The target was the chaperone NapD from Shewanellaceae: MSNELHVTSLIVQVKPEMMTQVRQAILENKRAELSVNNEVKLVVVLEGANQKSLLDDIAVINAMPGVLTATMVYHQCEVLEEGEI

The starting binder was a 125-residue nanobody: QVQLQESGGGLVQPGGSLRLSCAASGFTFSTYSTSWVRQAPGEGREWVSYIKRNSGLTYYADSVKGRFTIARDNVKNTLYLLMDSLKSDDTAVYYCARHEHIFGLYYATVRISVWGQGTQVTVSS

The predicted pose of the binder on its target:
Amino acid sequence: MSNELHVTSLIVQVKPEMMTQVRQAILENKRAELSVNNEVKLVVVLEGANQKSLLDDIAVINAMPGVLTATMVYHQCEVLEEGEI
Amino acid sequence: QVQLQESGGGLVQPGGSLRLSCAASGFTFSTYSTSWVRQAPGEGREWVSYIKRNSGLTYYADSVKGRFTIARDNVKNTLYLLMDSLKSDDTAVYYCARHEHIFGLYYATVRISVWGQGTQVTVSS
Repeated sequence: MSNELHVTSLIVQVKPEMMTQVRQAILENKRAELSVNNEVKLVVVLEGANQKSLLDDIAVINAMPGVLTATMVYHQCEVLEEGEI
Repeated sequence: QVQLQESGGGLVQPGGSLRLSCAASGFTFSTYSTSWVRQAPGEGREWVSYIKRNSGLTYYADSVKGRFTIARDNVKNTLYLLMDSLKSDDTAVYYCARHEHIFGLYYATVRISVWGQGTQVTVSS
């Protein structure tokens, strides 16, 4: 494990009839949270110990049935050691 | 008043154990992720461990993995750090920390926003 905590936000476009299933599938991942709740677009926040973990999670979301697109709109790394911000 | 208060530090021999506690008050403890962070004399702060609010997912620094355990009790509003197999390199002031969770369309952060006062752990032969 590193001394870093990576956070990213995704805009996920979902077929309206699949929104419930997509939301449920995303929340099975302990690293994921839903930030904005509407049926047009879904904002997903992911956290992880490194960038690779986040990229892997994004790939899983992109492959979900009912997901049209999943686009990273923000990425931040929180470093907890002084001098590494 | 938002507060984090650490306790349980002390002097211990190498190979010993300690349990640190952090009492939270003035906010809804269960809705925030929390960390332990330590600072050795003359050094920067070193992140030790993290526990996520909803899922209870945990992370540990490589320097403490297998020796330290983070836990929380949402009924008692208390964060814990169980430290086993202590080494001289573990000597530090240990801080309890609350992460700020701000999530928006173009902004997300889990930065630390509240710090405790710290408790001294000294590992000395």

The site lay across the target's strands, where Leu5, Ile11, Val45, Val73 and Tyr74 offered hydrophobic surface alongside the acidic Glu33 and Glu47. It also included the N-terminus, a loop bearing Lys30 and Arg31, and a glutamate-rich tail from Leu80 to Ile85. Numbering ran sequentially along each chain, without an antibody scheme. All structures and binding outcomes were computed predictions, not measurements. Each variant was made from, and compared with, the best design so far, called the parent sequence.

Phe29Ile shortened a hydrophobic side chain in CDR1 of the starting binder, which had no reliable placement on the target. In this variant the predicted hold was stronger, and it became the parent sequence. Ile29 made no consistent contact with the target, so the contacts did not explain the gain.

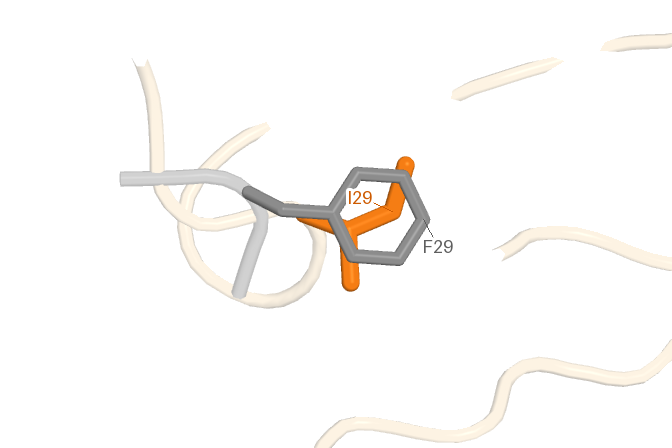
Phe29Ile is shown with the old side chain gray and the new one orange, with no target residue (blue in close-ups) near enough to draw. Only one of the repeated predictions is pictured each time, with dashes for its possible hydrogen bonds; the text goes by what most predictions agree on, which may be fewer bonds.

His99Tyr and Tyr106Phe came together in CDR3. His99 had grazed target Glu78 and Leu80, while Tyr106 had rested on target Ile11. The variant was predicted to associate far more readily, and both edits were kept. Tyr99 packed against target Leu80 and hydrogen-bonded to its backbone, and Phe106 stayed on Ile11. Binder Val37 and Trp47 now met target Glu81, and binder Tyr50 met Leu80. A better grip on the tail probably helped, although neither edit was tested alone.

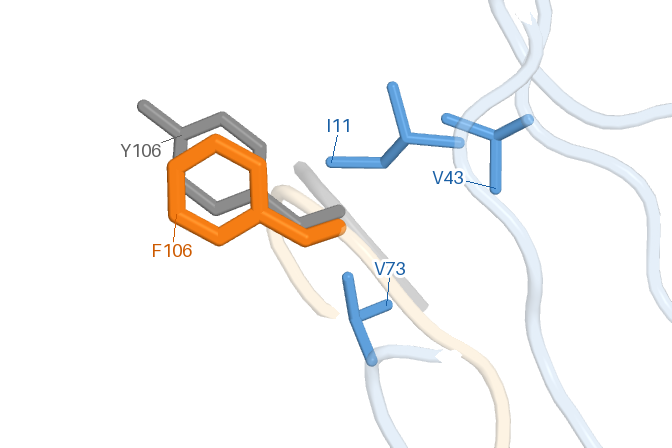
Tyr106Phe is shown with target Ile11, Val43 and Val73.

Ala108Asp and Ile112Arg put charges into CDR3. Ala108 had touched target Val45 and made a backbone hydrogen bond to target Ser9, and Ile112 had lain against target Glu81. Here the pair sharply lowered predicted binding and was dropped. No dependable complex emerged. Burying charge may have been costly, but the two effects could not be separated.

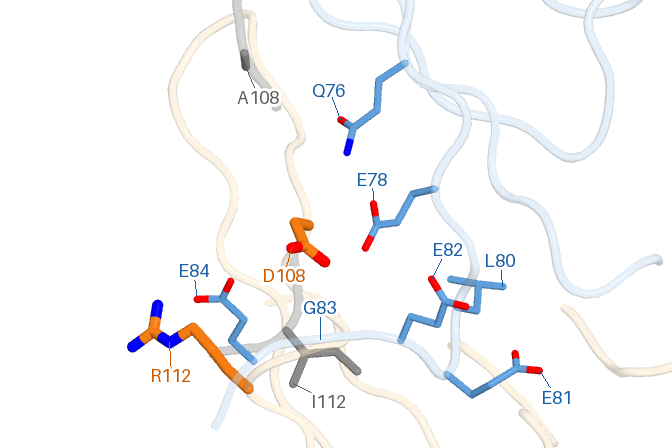
The Ala108Asp, Ile112Arg variant is laid onto the earlier pose, near target Gln76, Glu78 and Leu80 through Glu84.

Tyr107Leu replaced a CDR3 ring that had packed against target Tyr74. The edit made the nanobody bind better in the model and was carried forward. Leu107 only brushed Tyr74, but its neighbours shifted: binder Phe103 moved from target Ser35 to Val45, binder Phe106 moved from target Ile11 to Val73, and binder Leu105 took up Ile11. Binder His101 lost its hydrogen bond to target Glu47. The smaller residue may have let the loop settle onto the hydrophobic strands.

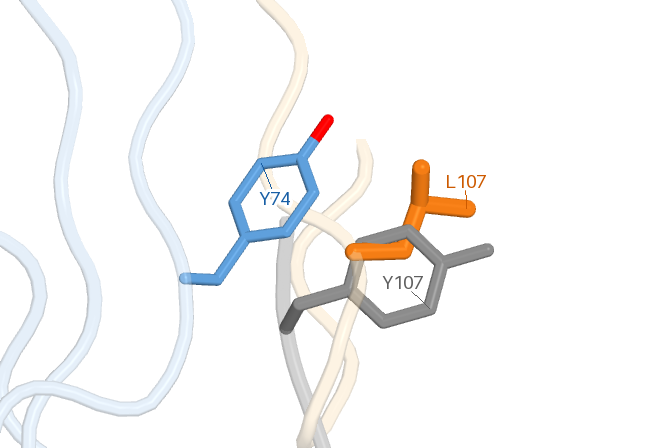
Tyr107Leu is shown beside target Tyr74, with the old binder laid onto the new pose.

Tyr50Phe removed the hydroxyl from a CDR2 residue that had packed against target Leu5 and Leu80 and hydrogen-bonded to target Glu47. In this variant the computed hold was much weaker, so Tyr50 stayed. The binder could no longer be placed reliably. Since phenylalanine preserved the ring, the hydroxyl's bond to the carboxylate was probably important.

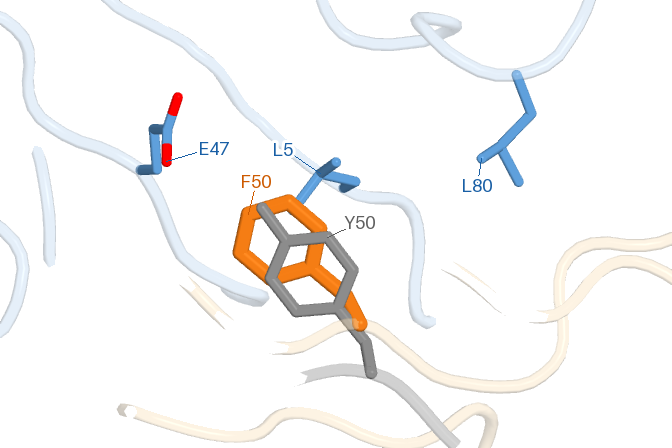
Tyr50Phe is shown with target Leu5, Glu47 and Leu80.

Ile112Trp enlarged a CDR3 residue that had touched target Glu81 and Glu82 and shared a backbone hydrogen bond with Glu82. The variant was expected to associate less readily and was set aside. Trp112 reached target Gly83 as well, but the backbone bond disappeared, as did the packing of binder Leu105 on target Ile11 and binder Ala108 on target Tyr74. Despite new contacts elsewhere, the bulky ring seemed to disturb the pairing with the tail.

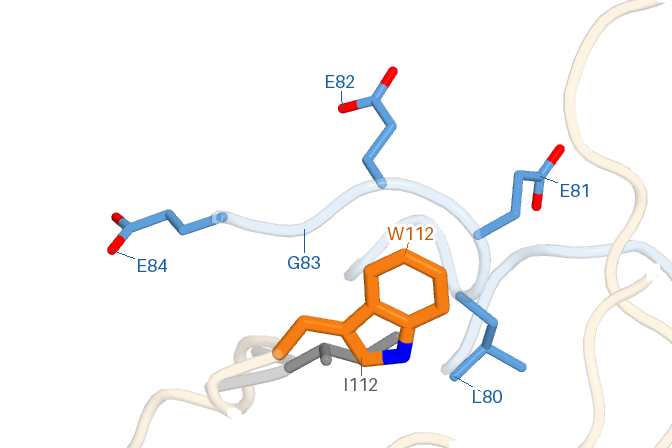
Ile112Trp is shown with target Leu80 through Glu84.

Asn54Pro in CDR2 was combined with Ile112Asn. Asn54 had hydrogen-bonded to target Glu33, while Ile112 had held the tail. Here the edits greatly lowered modelled binding, and neither was kept. Pro54 scarcely reached Glu33, Asn112 only skimmed the tail, and binder Lys52 and Arg53 stopped packing against Glu33. Proline offered no hydrogen-bond donor and asparagine little nonpolar surface, so either could have contributed.

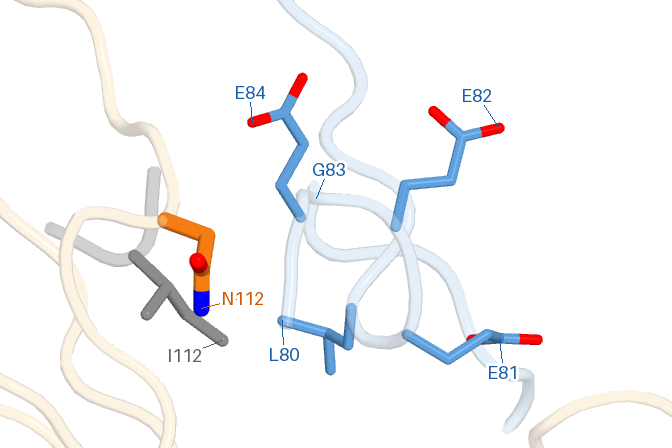
Ile112Asn is shown with target Leu80 through Glu84.

Arg53Tyr was paired with Ile112Gln. In CDR2, Arg53 had formed a salt bridge with target Glu33, and Ile112 had lain along target Glu81 and Glu82. The pair made the nanobody bind far worse in the prediction and was discarded. With no credible bound structure to inspect, the lost positive charge and the added polarity at position 112 both remained possible causes.

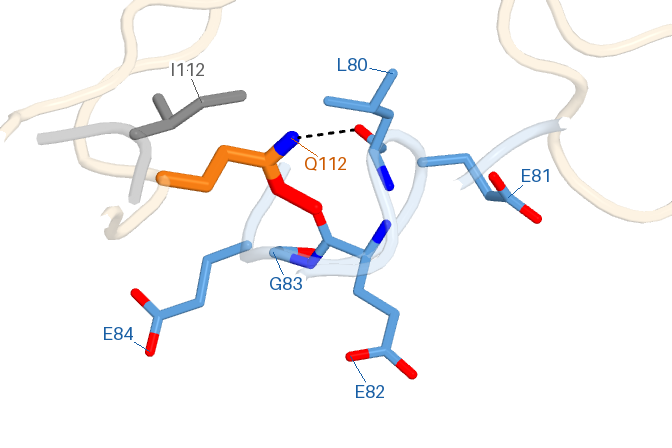
Ile112Gln is shown with target Leu80 through Glu84.

Phe103Met exchanged a CDR3 ring resting on target Val45 for a flexible hydrophobic chain. In this variant the predicted hold was essentially unchanged, and the parent sequence stood. Met103 still covered Val45, now joined by binder Ala108, suggesting that this contact did not require an aromatic ring.

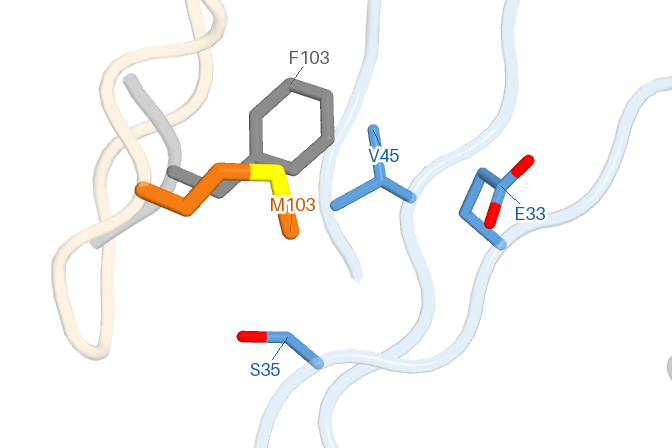
Phe103Met is shown with target Glu33, Ser35 and Val45.

Ser55Gly in CDR2 accompanied Leu107Ile in CDR3. Ser55 had touched target Lys30 and hydrogen-bonded to its backbone, while Leu107 had grazed target Tyr74. The variant was computed to associate far less readily and was dropped. Ile107 packed against Tyr74, but Gly55 had no lasting contact. Although other contacts formed, binder Asn54, Leu105 and Phe106 lost those with target Glu33, Ile11 and Val73, respectively. As with tyrosine earlier, closer packing at position 107 may have come at its neighbours' expense, though the glycine confounded that reading.

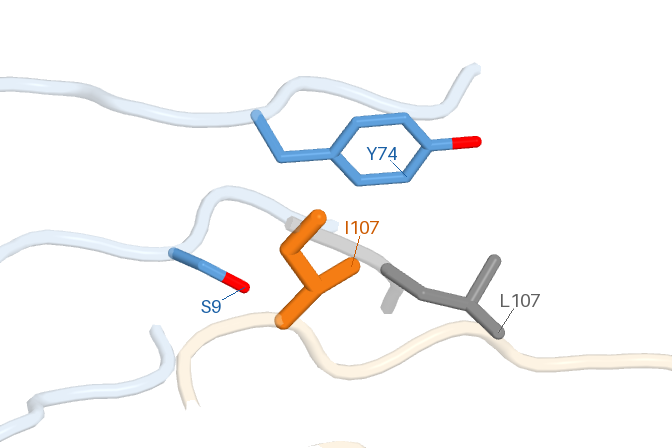
Leu107Ile is shown with target Ser9 and Tyr74.

Leu57Trp enlarged a CDR2 side chain lying against target Lys30 and Arg31. Here the edit lowered predicted binding, so Leu57 remained. Trp57 kept those contacts and added target Gly48, while binder Lys52 gained a salt bridge to target Glu47. However, hydrogen bonds were lost from binder Asn54 to target Glu33 and from binder Tyr60 and Asp62 to target Met1. Accommodating the indole may have cost more than its extra surface returned.

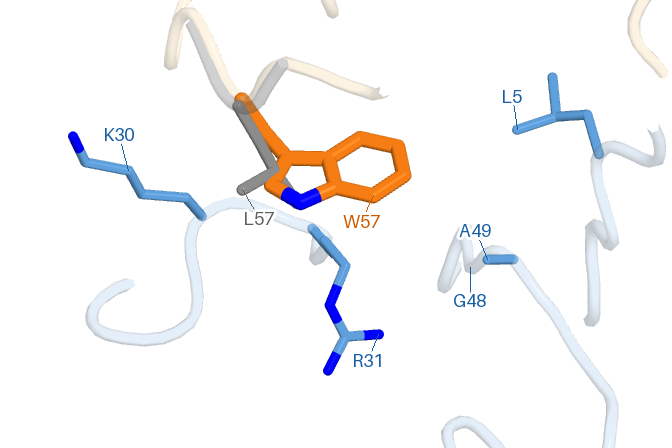
Leu57Trp is shown with target Leu5, Lys30, Arg31, Gly48 and Ala49.

Ser55Asp came with Arg111Tyr. Ser55 had bonded to the backbone of target Lys30, whereas Arg111 in CDR3 had only brushed target Glu78, Glu82 and Gly83. Together they made the nanobody bind much worse in the model and were rejected. No reliable placement was found. Aspartate could not replace serine as a hydrogen-bond donor, and both edits made the binder more negative against an acidic site, either of which might have mattered.

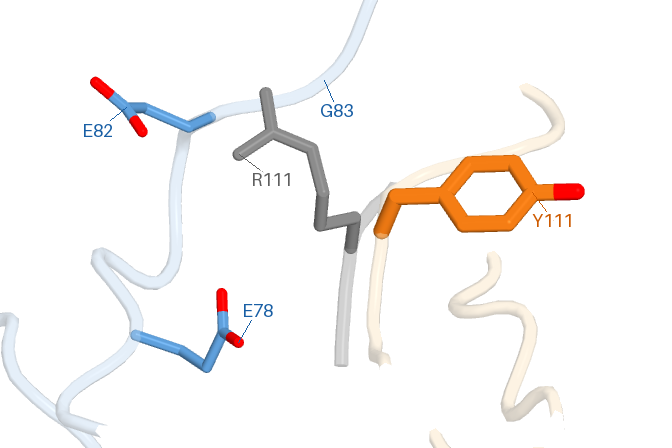
Arg111Tyr is shown near target Glu78, Glu82 and Gly83, with the variant laid onto the earlier pose.

Phe103Ile put a branched aliphatic residue in place of the ring on target Val45. In this variant the modelled hold was about the same, and Phe103 was retained. Ile103 also packed against Val45, although binder Arg53 lost its salt bridge to target Glu33. Taken with methionine, this suggested that hydrophobic cover mattered more here than exact shape.

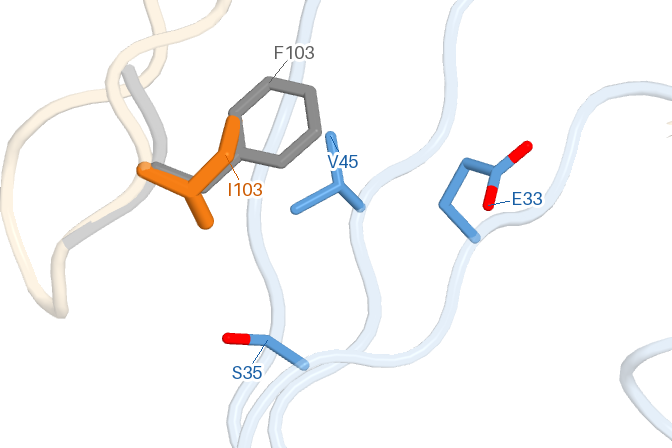
Phe103Ile is shown with target Glu33, Ser35 and Val45.

Ser55Gly alone removed the side chain that had engaged target Lys30. The variant was predicted to associate less readily and was not kept. Gly55 made no persistent contact. Binder Lys52 gave up packing on target Lys30 and Arg31 while gaining a bond to the Arg31 backbone, and binder Asn54 lost its bond to target Glu33. Serine probably helped to organise this stretch of CDR2. The loss was smaller than in combination with Leu107Ile, implying that the isoleucine had added a cost.

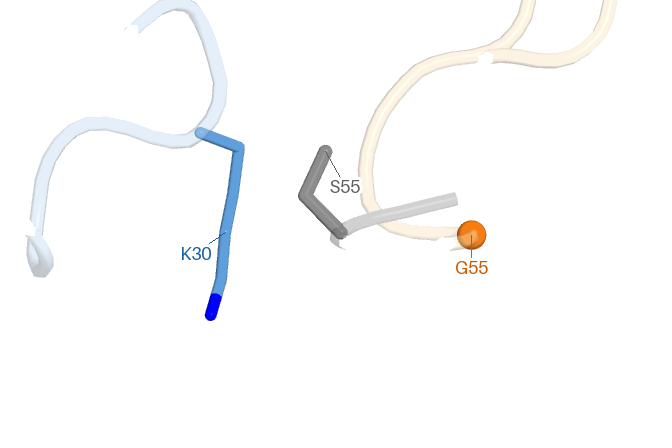
Ser55Gly is shown with target Lys30.

Val110Gln introduced a polar side chain where CDR3 had packed against target Leu5. Here the edit reduced computed binding, and Val110 stayed. Gln110 made a backbone hydrogen bond to target Glu78 but left Leu5, which binder Tyr59 now touched, and binder Leu105 came off target Ile11. The new bond apparently did not repay the lost hydrophobic packing.

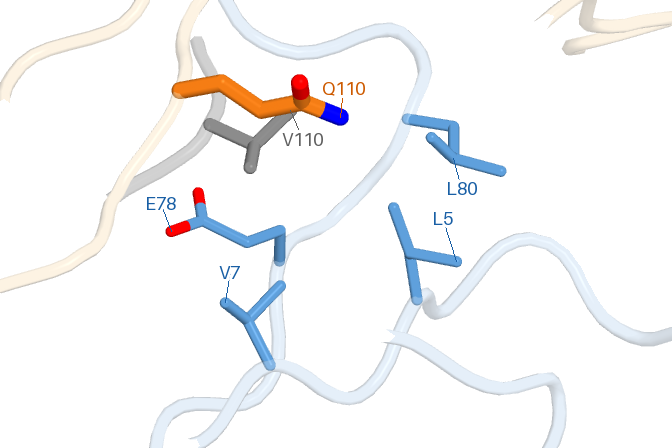
Val110Gln is shown with target Leu5, Val7, Glu78 and Leu80.

Tyr50Leu and Leu57Ile both altered CDR2. Tyr50 had contacted target Leu5, Glu47 and Leu80, and Leu57 had rested on target Lys30 and Arg31. The pair made the nanobody bind far worse in the prediction and was discarded. No trustworthy complex resulted. Like phenylalanine, leucine at position 50 lacked a hydroxyl for Glu47, a plausible cause, although Ile57 may also have contributed.

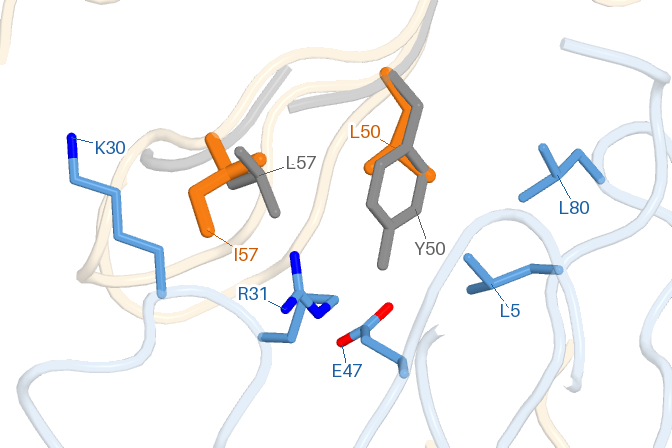
The Tyr50Leu, Leu57Ile variant is laid onto the earlier pose, with target Leu5, Lys30, Arg31, Glu47 and Leu80.

The best design overall carried Phe29Ile, His99Tyr, Tyr106Phe and Tyr107Leu. It had a confidently modelled interface and was predicted to bind far better than the starting nanobody.

Its sequence was: QVQLQESGGGLVQPGGSLRLSCAASGFTISTYSTSWVRQAPGEGREWVSYIKRNSGLTYYADSVKGRFTIARDNVKNTLYLLMDSLKSDDTAVYYCARYEHIFGLFLATVRISVWGQGTQVTVSS

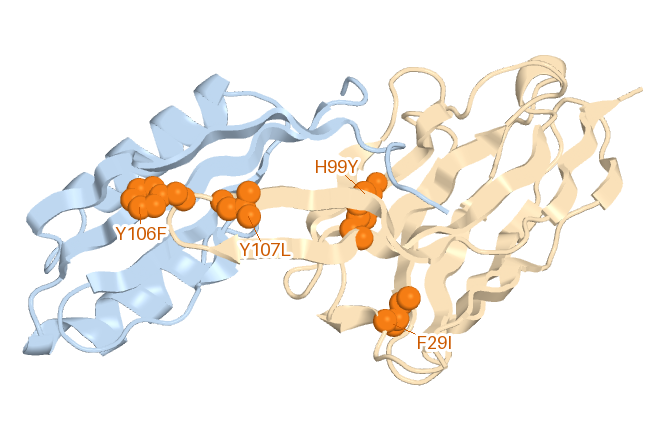
The whole final complex is shown with the target pale blue, the binder pale orange and the side chains that differ from the start as orange spheres.

For this target, the predictions favored a hydrophobic CDR3 spread across the strands, with binder Phe103, Leu105, Phe106, Ala108 and Val110 on target Val45, Ile11, Val73, Tyr74 and Leu5, respectively. Binder position 103 accepted methionine or isoleucine too. Leucine was preferred at 107 and isoleucine at 29, despite little or no direct contact.

In CDR2 they favored hydrogen-bond donors and positive charge: binder Tyr50 with its hydroxyl on target Glu47, binder Lys52, Arg53 and Asn54 around target Glu33, and binder Ser55 on the backbone of target Lys30. The target's tail was held by binder Tyr99 and a compact, hydrophobic Ile112, supported by framework Val37, Arg45, Trp47 and Trp115.

The predictions disfavored removing the hydroxyl at binder position 50, glycine at 55, glutamine at 110, and tryptophan at 57 or 112, where a wider reach came with lost hydrogen bonds. Added acidic residues, lost arginines and polar replacements for Ile112 also fared poorly, although that evidence came only from paired edits.